A nanobody against a PilZ domain protein

The surface this nanobody covers, on a PilZ domain-containing protein from Zetaproteobacteria, is a patch of beta strands bearing aromatic, aliphatic and charged side chains, bordered by a short turn and an arginine-rich N-terminal loop. None of these binders has been made or assayed, and the structures and outcomes are all computed.

The target sequence: MSSERRSNGRRALEFPSGSKLSIYSNGHPVNILKVQDISPFGIGLQLDRRLDNGCRISLSYQRGTTAIEVHGTVVWSSVTAAGSDNESAAFRVGIYLQEDQSALNVTLFNAITAG

The starting nanobody: QVQLVESGGGLVQAGGSLRLSCAVSGRTSSIYDMGWFRQAPGKEREFVAGIDWSDGTTYVADSAKGRFTISRDNAKNSVYLQMDSLKPEDTALYYCAAIEYYMTDFRRHPKFYQYWGQGTQVTVSS

The two are predicted to dock like this:
């Protein structure tokens, strides 16, 4: 069984030292447990709180003097177990990034991926 | 640009078969995945089947599992949907679509497909 398809279409996530990614819903921060993957069109996250489909969010990336803010909408969500021994709910979300900010979306994508 | 043109729709009796085709042209090297969606009147567009353009792995919606098969012909730059054991509830406008950027678990969501065909009508009579 081959699993290599994903490596060709997905760049590795790389968070440089001193970088921080945050997500906000209605101006309130939500804790990111894991960044699953990203593209210029969307981002997959695991969160500690549920966000409903249609929920608008902002993503804030900071590293040194670099600051990138993009906006998006939750297009799917599901509940999954955390990847640790302790049972703690993890809420997976898929976010569609707002199209009218495509240059910023690409900049964010490049800032947190290797390659 | 990528262009997608569906064909093969039509009227068929319940229990019958159809094969839909999607001709893919333009900058096909940018395609990561292909998929088929359908939309019945008054309903939202729903995922039917998908295929990884590079390695040929296929994915089929539960409602079509065991009845529909997606395949491709790289020489013709074409994707096919073989539909067997058709039911009246399969009646819909069927669309071919393509993803340029793969993301985990986004295949079933039409907003993540960058290219769409015009659709081909499938009507299944009882």
């Amino acid at each position: 069984m081959s699993s290599e398809r994903r490596s060709n279409g997905r760049r590795a996530l790389e968070f440089p030292s001193g970088s921080k990614l945050s997500i906000y819903s209605n101006g309130h921060p939500v804790n990111i447990l894991k960044v699953q993957d990203i593209s210029p069109f969307g981002i997959g996250l695991q969160l500690d709180r549920r966000l409903d489909n249609g929920c608008r969010i902002s993503l804030s990336y900071q590293r040194g003097t670099t600051a990138i803010e993009v906006h998006g909408t939750v297009v799917w969500s599901s509940v999954t177990a955390a990847g640790s021994d302790n049972e703690s709910a993890a809420f997976r979300v898929g976010i569609y990034l707002q199209e009218d900010q495509s240059a910023l979306n690409v900049t964010l994508f490049n800032a947190i991926t290797a390659g | 640009q990528v262009q997608l043109v569906e064909s093969g729709g039509g009227l068929v009796q319940a229990g019958g078969s159809l094969r839909l085709s999607c001709a893919v042209s333009g900058r096909t090297s940018s395609i990561y995945d292909m998929g088929w969606f359908r939309q019945a009147p008054g309903k939202e567009r729903e995922f039917v089947a998908g295929i990884d353009w590079s390695d040929g792995t296929t994915y089929v919606a539960d409602s079509a599992k065991g009845r529909f098969t997606i395949s491709r012909d790289n020489a013709k730059n074409s994707v096919y949907l073989q539909m067997d054991s058709l039911k009246p509830e399969d009646t819909a406008l069927y669309y071919c679509a393509a993803i340029e950027y793969y993301m985990t678990d986004f295949r079933r969501h039409p907003k993540f497909y960058q290219y769409w065909g015009q659709g081909t009508q499938v009507t299944v009579s009882s």

Numbering runs sequentially along each chain, not by an antibody scheme. At the start, CDR3 makes most of the contacts. Its Tyr101 lies against the target's Ser39, Pro40 and Phe41, Thr104 hydrogen bonds to target Asp37, and Phe112 covers target Val75 and Tyr96. Each round changes the reference, meaning the best nanobody so far, and is judged against it.

Round 1 changes Ser54 to Arg in CDR2, with Asp105 to Ser and Gln114 to Trp in CDR3. The calculation strongly disfavors the variant and finds no reliable pose for it. Serine cannot keep the salt bridge from Asp105 to target Arg92, the new arginine would sit near target Arg5, and tryptophan adds bulk where Gln114 meets target Phe41. Any of these could be responsible.

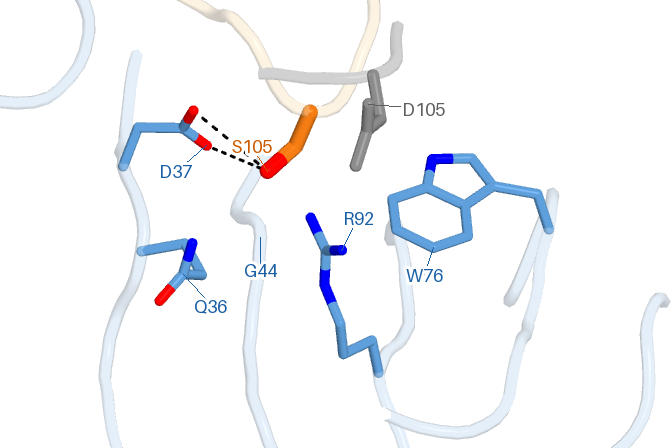
Asp105 to Ser near target Asp37, Trp76 and Arg92, with the old side chain gray, the new one orange and the target's residues blue. In every panel, a dashed line is a polar contact in that particular model; some don't hold up in repeat predictions, and the text doesn't count them.

Round 2 takes Asp52 to Glu in CDR2, and Tyr101 to Arg and Tyr102 to Ile in CDR3. It ranks far worse, with no dependable placement. Positions 52 and 102 only graze the target's N-terminal loop beforehand, so the likeliest cost is the loss of the Tyr101 ring from the turn, though that change is not isolated.

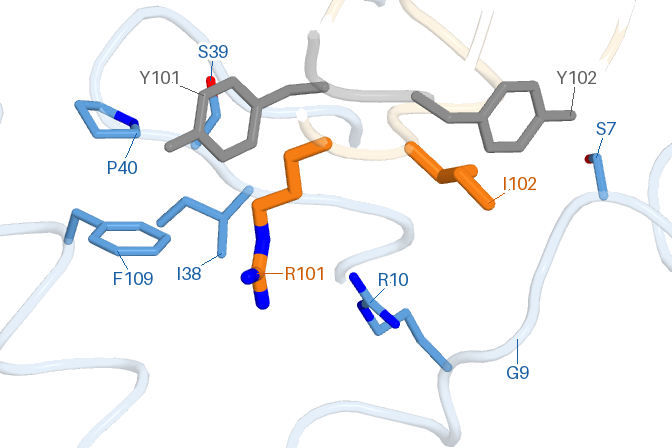
Tyr102 to Ile and Tyr101 to Arg, with target Gly9, Arg10, Ser39, Pro40 and Phe109.

Round 3 changes Ser29 to Asn in CDR1, and the ranking is essentially unmoved. Neither side chain has a steady contact with the target. The binder's Tyr101 picks up target Phe109, but the starting design remains the reference.

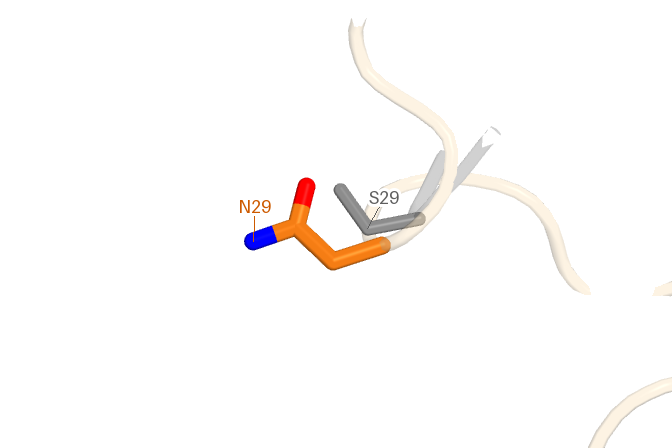
Ser29 to Asn, with no target residue near enough to draw.

Round 4 combines Ser29 to Asn with Tyr102 to Glu and Phe106 to Asn in CDR3. The modelled interface improves greatly, and this becomes the reference. Where Tyr102 only brushed the N-terminal loop, Glu102 forms salt bridges with target Arg6 and Arg10. Phe106 lay over target Ile43, Gly44, Trp76 and Gly94, whereas the smaller, polar Asn106 hydrogen bonds to target Asp37 and Trp76.

The pose shifts too: the binder's Thr104 gains a hydrogen bond to the backbone of target Gln36, while its Met103 leaves target Ile38, Gly42 and Ile43. Since Asn29 did little alone, the gain probably comes from the new charge pairing, the new hydrogen bonds, or both.

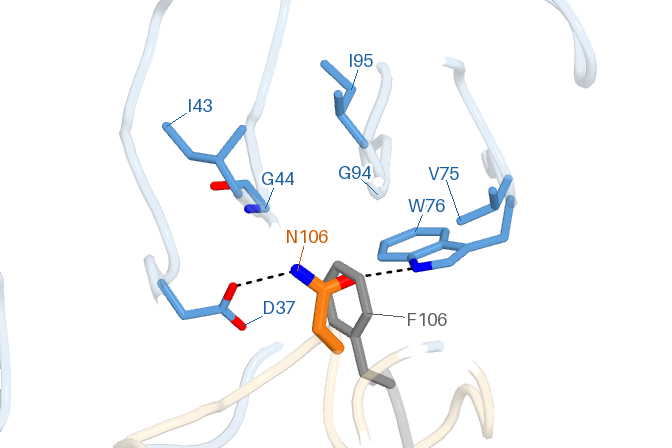
Phe106 to Asn among target Asp37, Ile43, Gly44, Trp76 and Gly94.

Round 5 brings Tyr32 to Glu in CDR1, with Met103 to Lys and Gln114 to Phe in CDR3. By the model, this variant is far less likely to bind, and its position is uncertain. Lysine puts a charge where Met103 rested on target Asp37 and Ser39, and phenylalanine may fit poorly against target Phe41. Tyr32 only skimmed target Arg10, and offering that arginine an acid does not rescue the set.

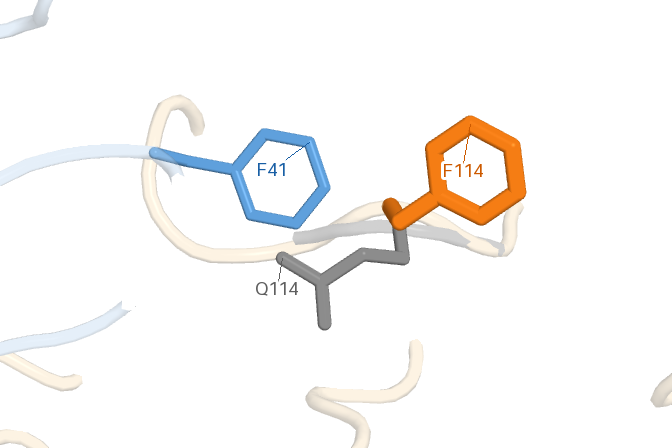
Gln114 to Phe beside target Phe41, with the variant laid onto the earlier design's pose.

Round 6 changes only Asp105 to Glu, which is predicted to diminish binding. Glutamate keeps the salt bridge to target Arg92 and the contact with Trp76. It loses the contact with target Gln36 and the hydrogen bond from its own backbone to target Asp37, and the binder's Met103 also comes off Asp37. With the charge unchanged, the extra methylene seems to disturb how closely the loop lies along the strand.

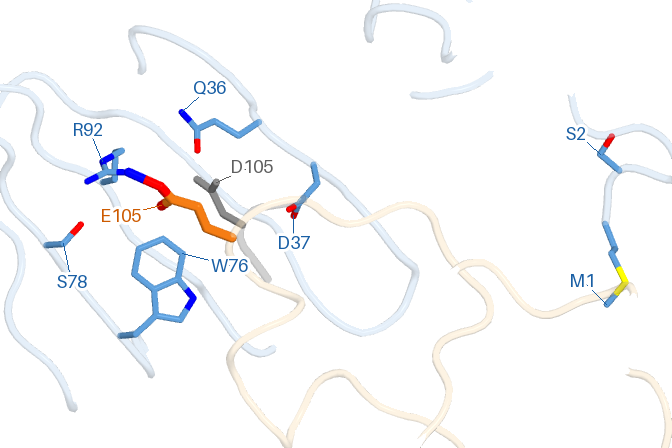
Asp105 to Glu, with target Gln36, Asp37, Trp76 and Arg92.

Round 7 makes one change in each CDR: Asp33 to Ser, Asp52 to Ser and Asn106 to Phe. It ranks far below the reference and yields no trustworthy complex. Asp33 had no steady partner, but Asp52 was now paired with target Arg6, and phenylalanine cannot make the side-chain hydrogen bonds of Asn106. Either of those losses could matter.

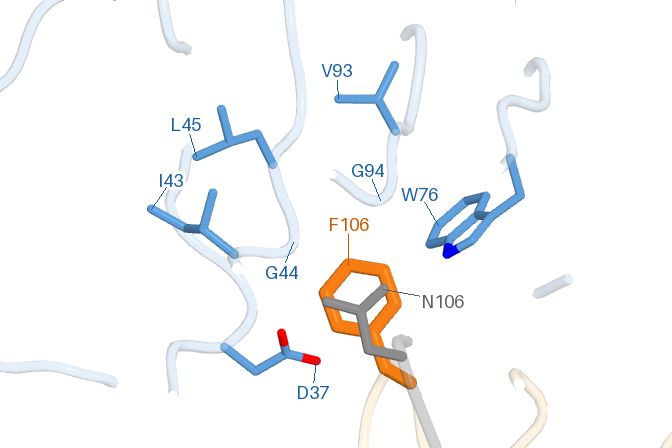
Asn106 to Phe, overlaid on the earlier pose, with target Asp37, Gly44, Trp76 and Gly94.

Round 8 changes Tyr32 to Trp, Asp55 to Ser in CDR2, and Tyr101 to His. The calculation heavily disfavors them, leaving the pose unresolved. Tyr32 and Asp55 had little or no contact, while Tyr101 spanned target Ser39, Pro40, Phe41 and Phe109. Suspicion therefore falls on the smaller, more polar histidine.

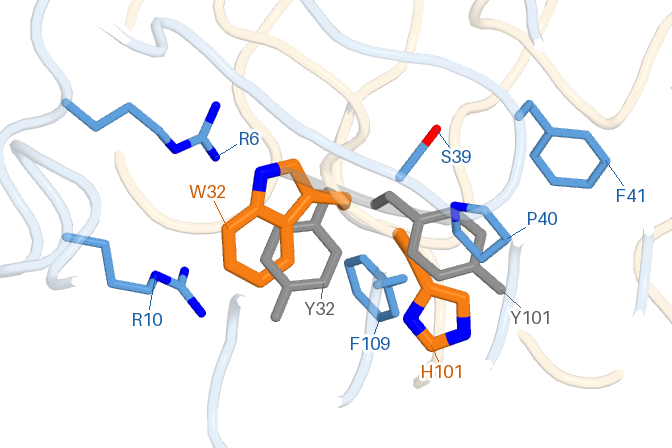
Tyr101 to His and Tyr32 to Trp, overlaid on the earlier pose, with target Arg10, Pro40, Phe41 and Phe109.

Round 9 changes Ser54 to Val alone, and predicted binding diminishes sharply. Serine made only glancing contact with target Arg6. Valine removes a hydroxyl and adds a branched side chain, but no convincing pose emerges, and so light a contact does not explain so large an effect.

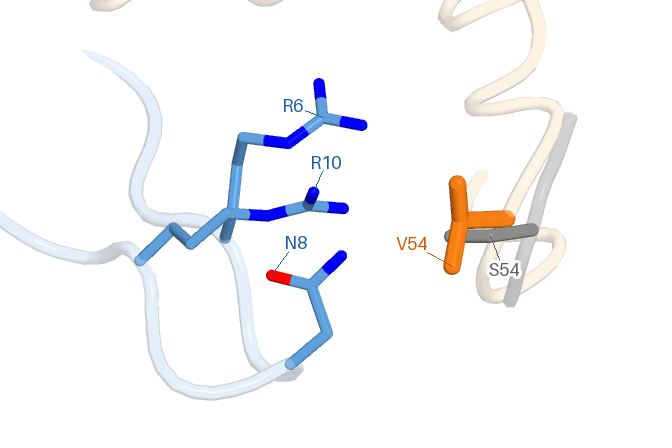
Ser54 to Val, overlaid on the earlier pose, near target Arg6, Asn8 and Arg10.

Round 10 stays within CDR3, with Glu102 to Arg, Asp105 to Glu and Asn106 to Leu. The modelled interface deteriorates badly, and the binder has no settled position. Arg102 would face the target's Arg6 and Arg10 with a like charge, leucine has no amide to offer target Asp37 or Trp76, and Glu105 already ranked worse alone. All three plausibly contribute.

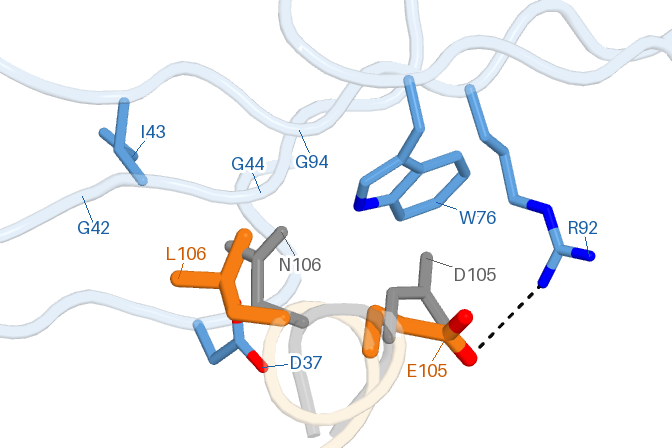
Asn106 to Leu and Asp105 to Glu, with target Asp37, Gly44, Trp76 and Arg92.

Round 11 changes Arg107 to Gly in CDR3. It ranks far worse and cannot be placed with confidence. The contacts do not account for this, since Arg107 sat close to target Arg6 and removing it should ease repulsion. Glycine may make the loop too flexible, or the arginine may support the nanobody's own structure.

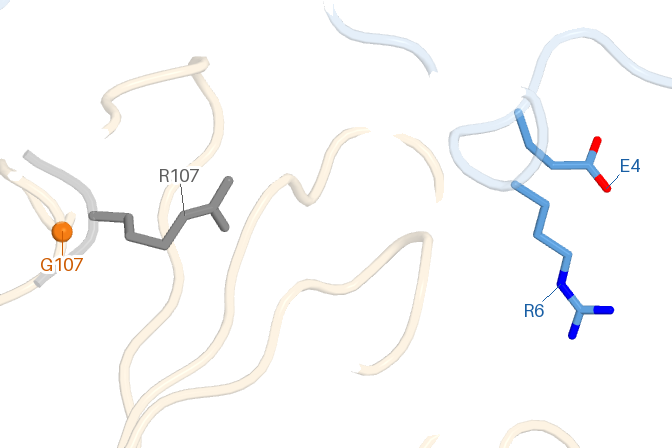
Arg107 to Gly near target Glu4 and Arg6.

Round 12 takes Tyr101 to Gln, and the model finds binding much less likely, with no clear pose. Here position 101 is tested alone. A flexible amide is probably a poor substitute for a broad, flat ring against the target's Pro40, Phe41 and Phe109, which would also fit the earlier variants carrying arginine and histidine.

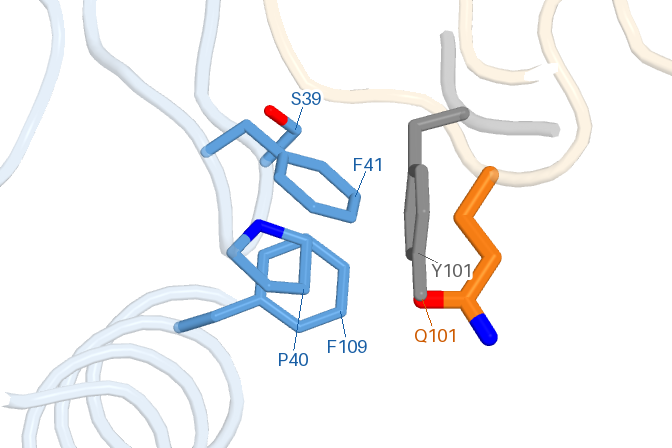
Tyr101 to Gln, overlaid on the earlier pose, with target Ser39, Pro40, Phe41 and Phe109.

Round 13 changes Tyr32 to Phe, Tyr101 to Phe and, later in CDR3, Phe112 to Ile. The set is strongly disfavored by the calculation, and its geometry is unreliable. Phe112 covered target Phe41, Gly42, Val75, Ile95 and Tyr96, a patch that isoleucine may be too small to span. Both tyrosines lose their hydroxyls at the same time, so whether a bare ring suffices at 101 stays open.

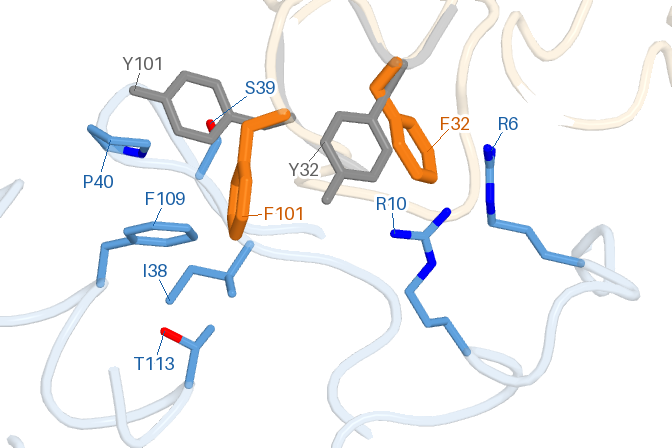
Tyr101 to Phe and Tyr32 to Phe, overlaid on the earlier pose, with target Arg10, Ser39, Pro40 and Phe109.

Round 14 combines Ser54 to Val with Arg108 to Phe and Lys111 to Asn in CDR3. The calculation favors this variant, which becomes the reference. Val54 now rests against target Arg6 and Ser7. Asn111 touches target Val75 as well as Tyr96, which the lysine already reached, and position 108 has no steady contact before or after. The binder's Phe112 gains target Gly94, while its His109 releases target Val75 and its Met103 leaves target Asp37.

Val54 alone ranked far worse, so its effect depends on its company. Removing two positive charges may suit this arginine-rich site, but neither change is tested separately.

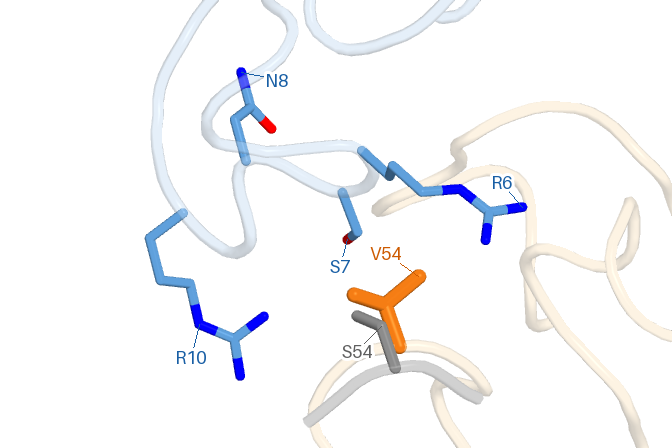
Ser54 to Val, with target Arg6, Ser7, Asn8 and Arg10.

Round 15 changes Ile99 to Leu at the base of CDR3. This is predicted to boost binding and is carried forward. Isoleucine grazed target Ser39 and Phe41, and leucine has no steady contact, so the benefit looks indirect. Relative to the previous reference, the binder's Glu102 gains contact with target Arg10 and a hydrogen bond to the backbone of Arg11, and its Met103 returns to target Asp37. Moving the side-chain branch away from the backbone may let the loop settle better.

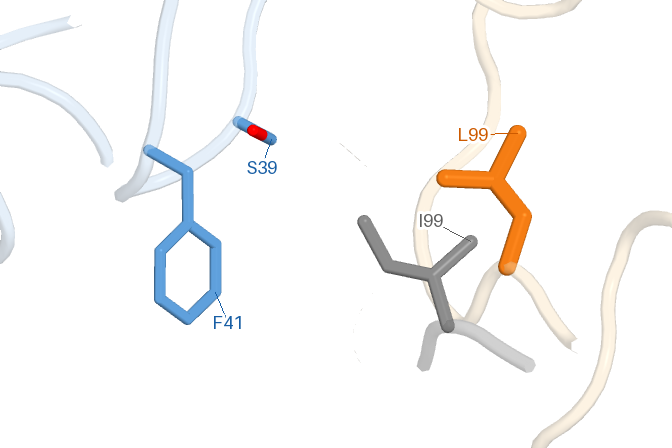
Ile99 to Leu beside target Ser39 and Phe41.

Round 16 changes Asp52 to Ser, Asp55 to Gly and Asp105 to Ser. The modelled interface deteriorates greatly, so the reference stands. Each aspartate loses its ionic pairing: 52 with target Arg6 and Arg10, 55 with target Arg6, and 105 with target Arg92. Ser105 still hydrogen bonds to target Asp37, but the pose shifts, and the binder's Val54 and Glu102 lose contacts with the N-terminal loop. The acids appear to matter as a group, though their shares cannot be separated.

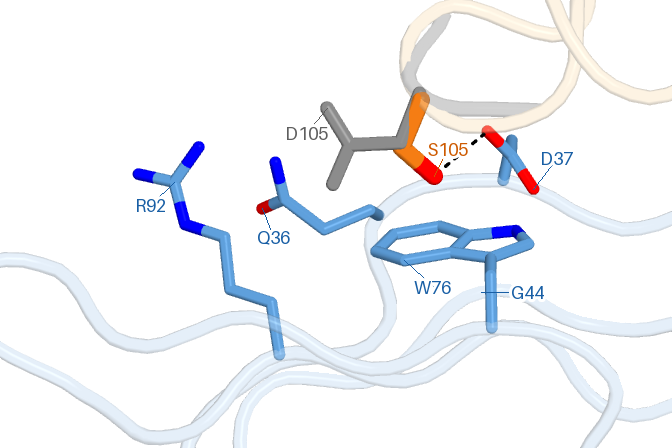
Asp105 to Ser, with target Gln36, Asp37, Trp76 and Arg92.

The best design is that of round 15, which ranks far better than the start and has a confidently predicted interface. It carries Ser29 to Asn, Ser54 to Val, Ile99 to Leu, Tyr102 to Glu, Phe106 to Asn, Arg108 to Phe and Lys111 to Asn.

Its sequence: QVQLVESGGGLVQAGGSLRLSCAVSGRTNSIYDMGWFRQAPGKEREFVAGIDWVDGTTYVADSAKGRFTISRDNAKNSVYLQMDSLKPEDTALYYCAALEYEMTDNRFHPNFYQYWGQGTQVTVSS

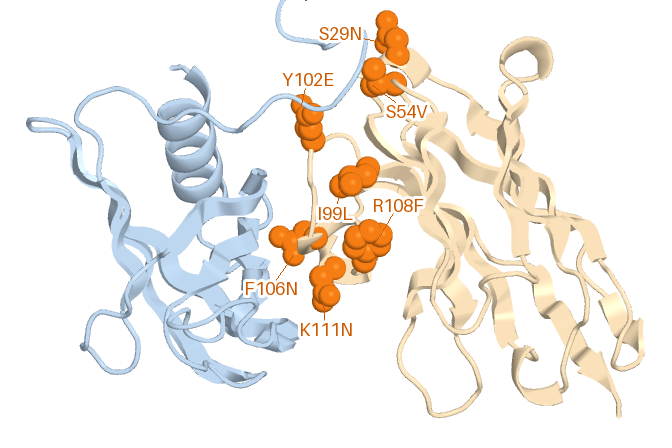
The whole final complex, with the target pale blue, the binder pale orange and the side chains that differ from the start as orange spheres.

The predictions favor a binder that meets this target's arginines with acids. Asp33, Asp52, Asp55 and Glu102 gather around target Arg6 and Arg10, and position 105 pairs with target Arg92, with aspartate preferred to glutamate. Around target Asp37, they favor short polar residues, Thr104 and Asn106, that hydrogen bond through both backbone and side chain, with Met103 lying alongside. Aromatic rings cover the less polar patches: Tyr101 on target Pro40, Phe41 and Phe109, and Phe112 on target Val75 and Tyr96. Behind these contacts, leucine is preferred to isoleucine at 99.

The predictions argue against stripping the acids, giving up the ring at 101, placing glycine at 107, or introducing Val54 without its accompanying changes. Every variant that added an arginine or lysine also ranked far worse, although always alongside other changes, so new positive charge facing this surface is best treated with caution.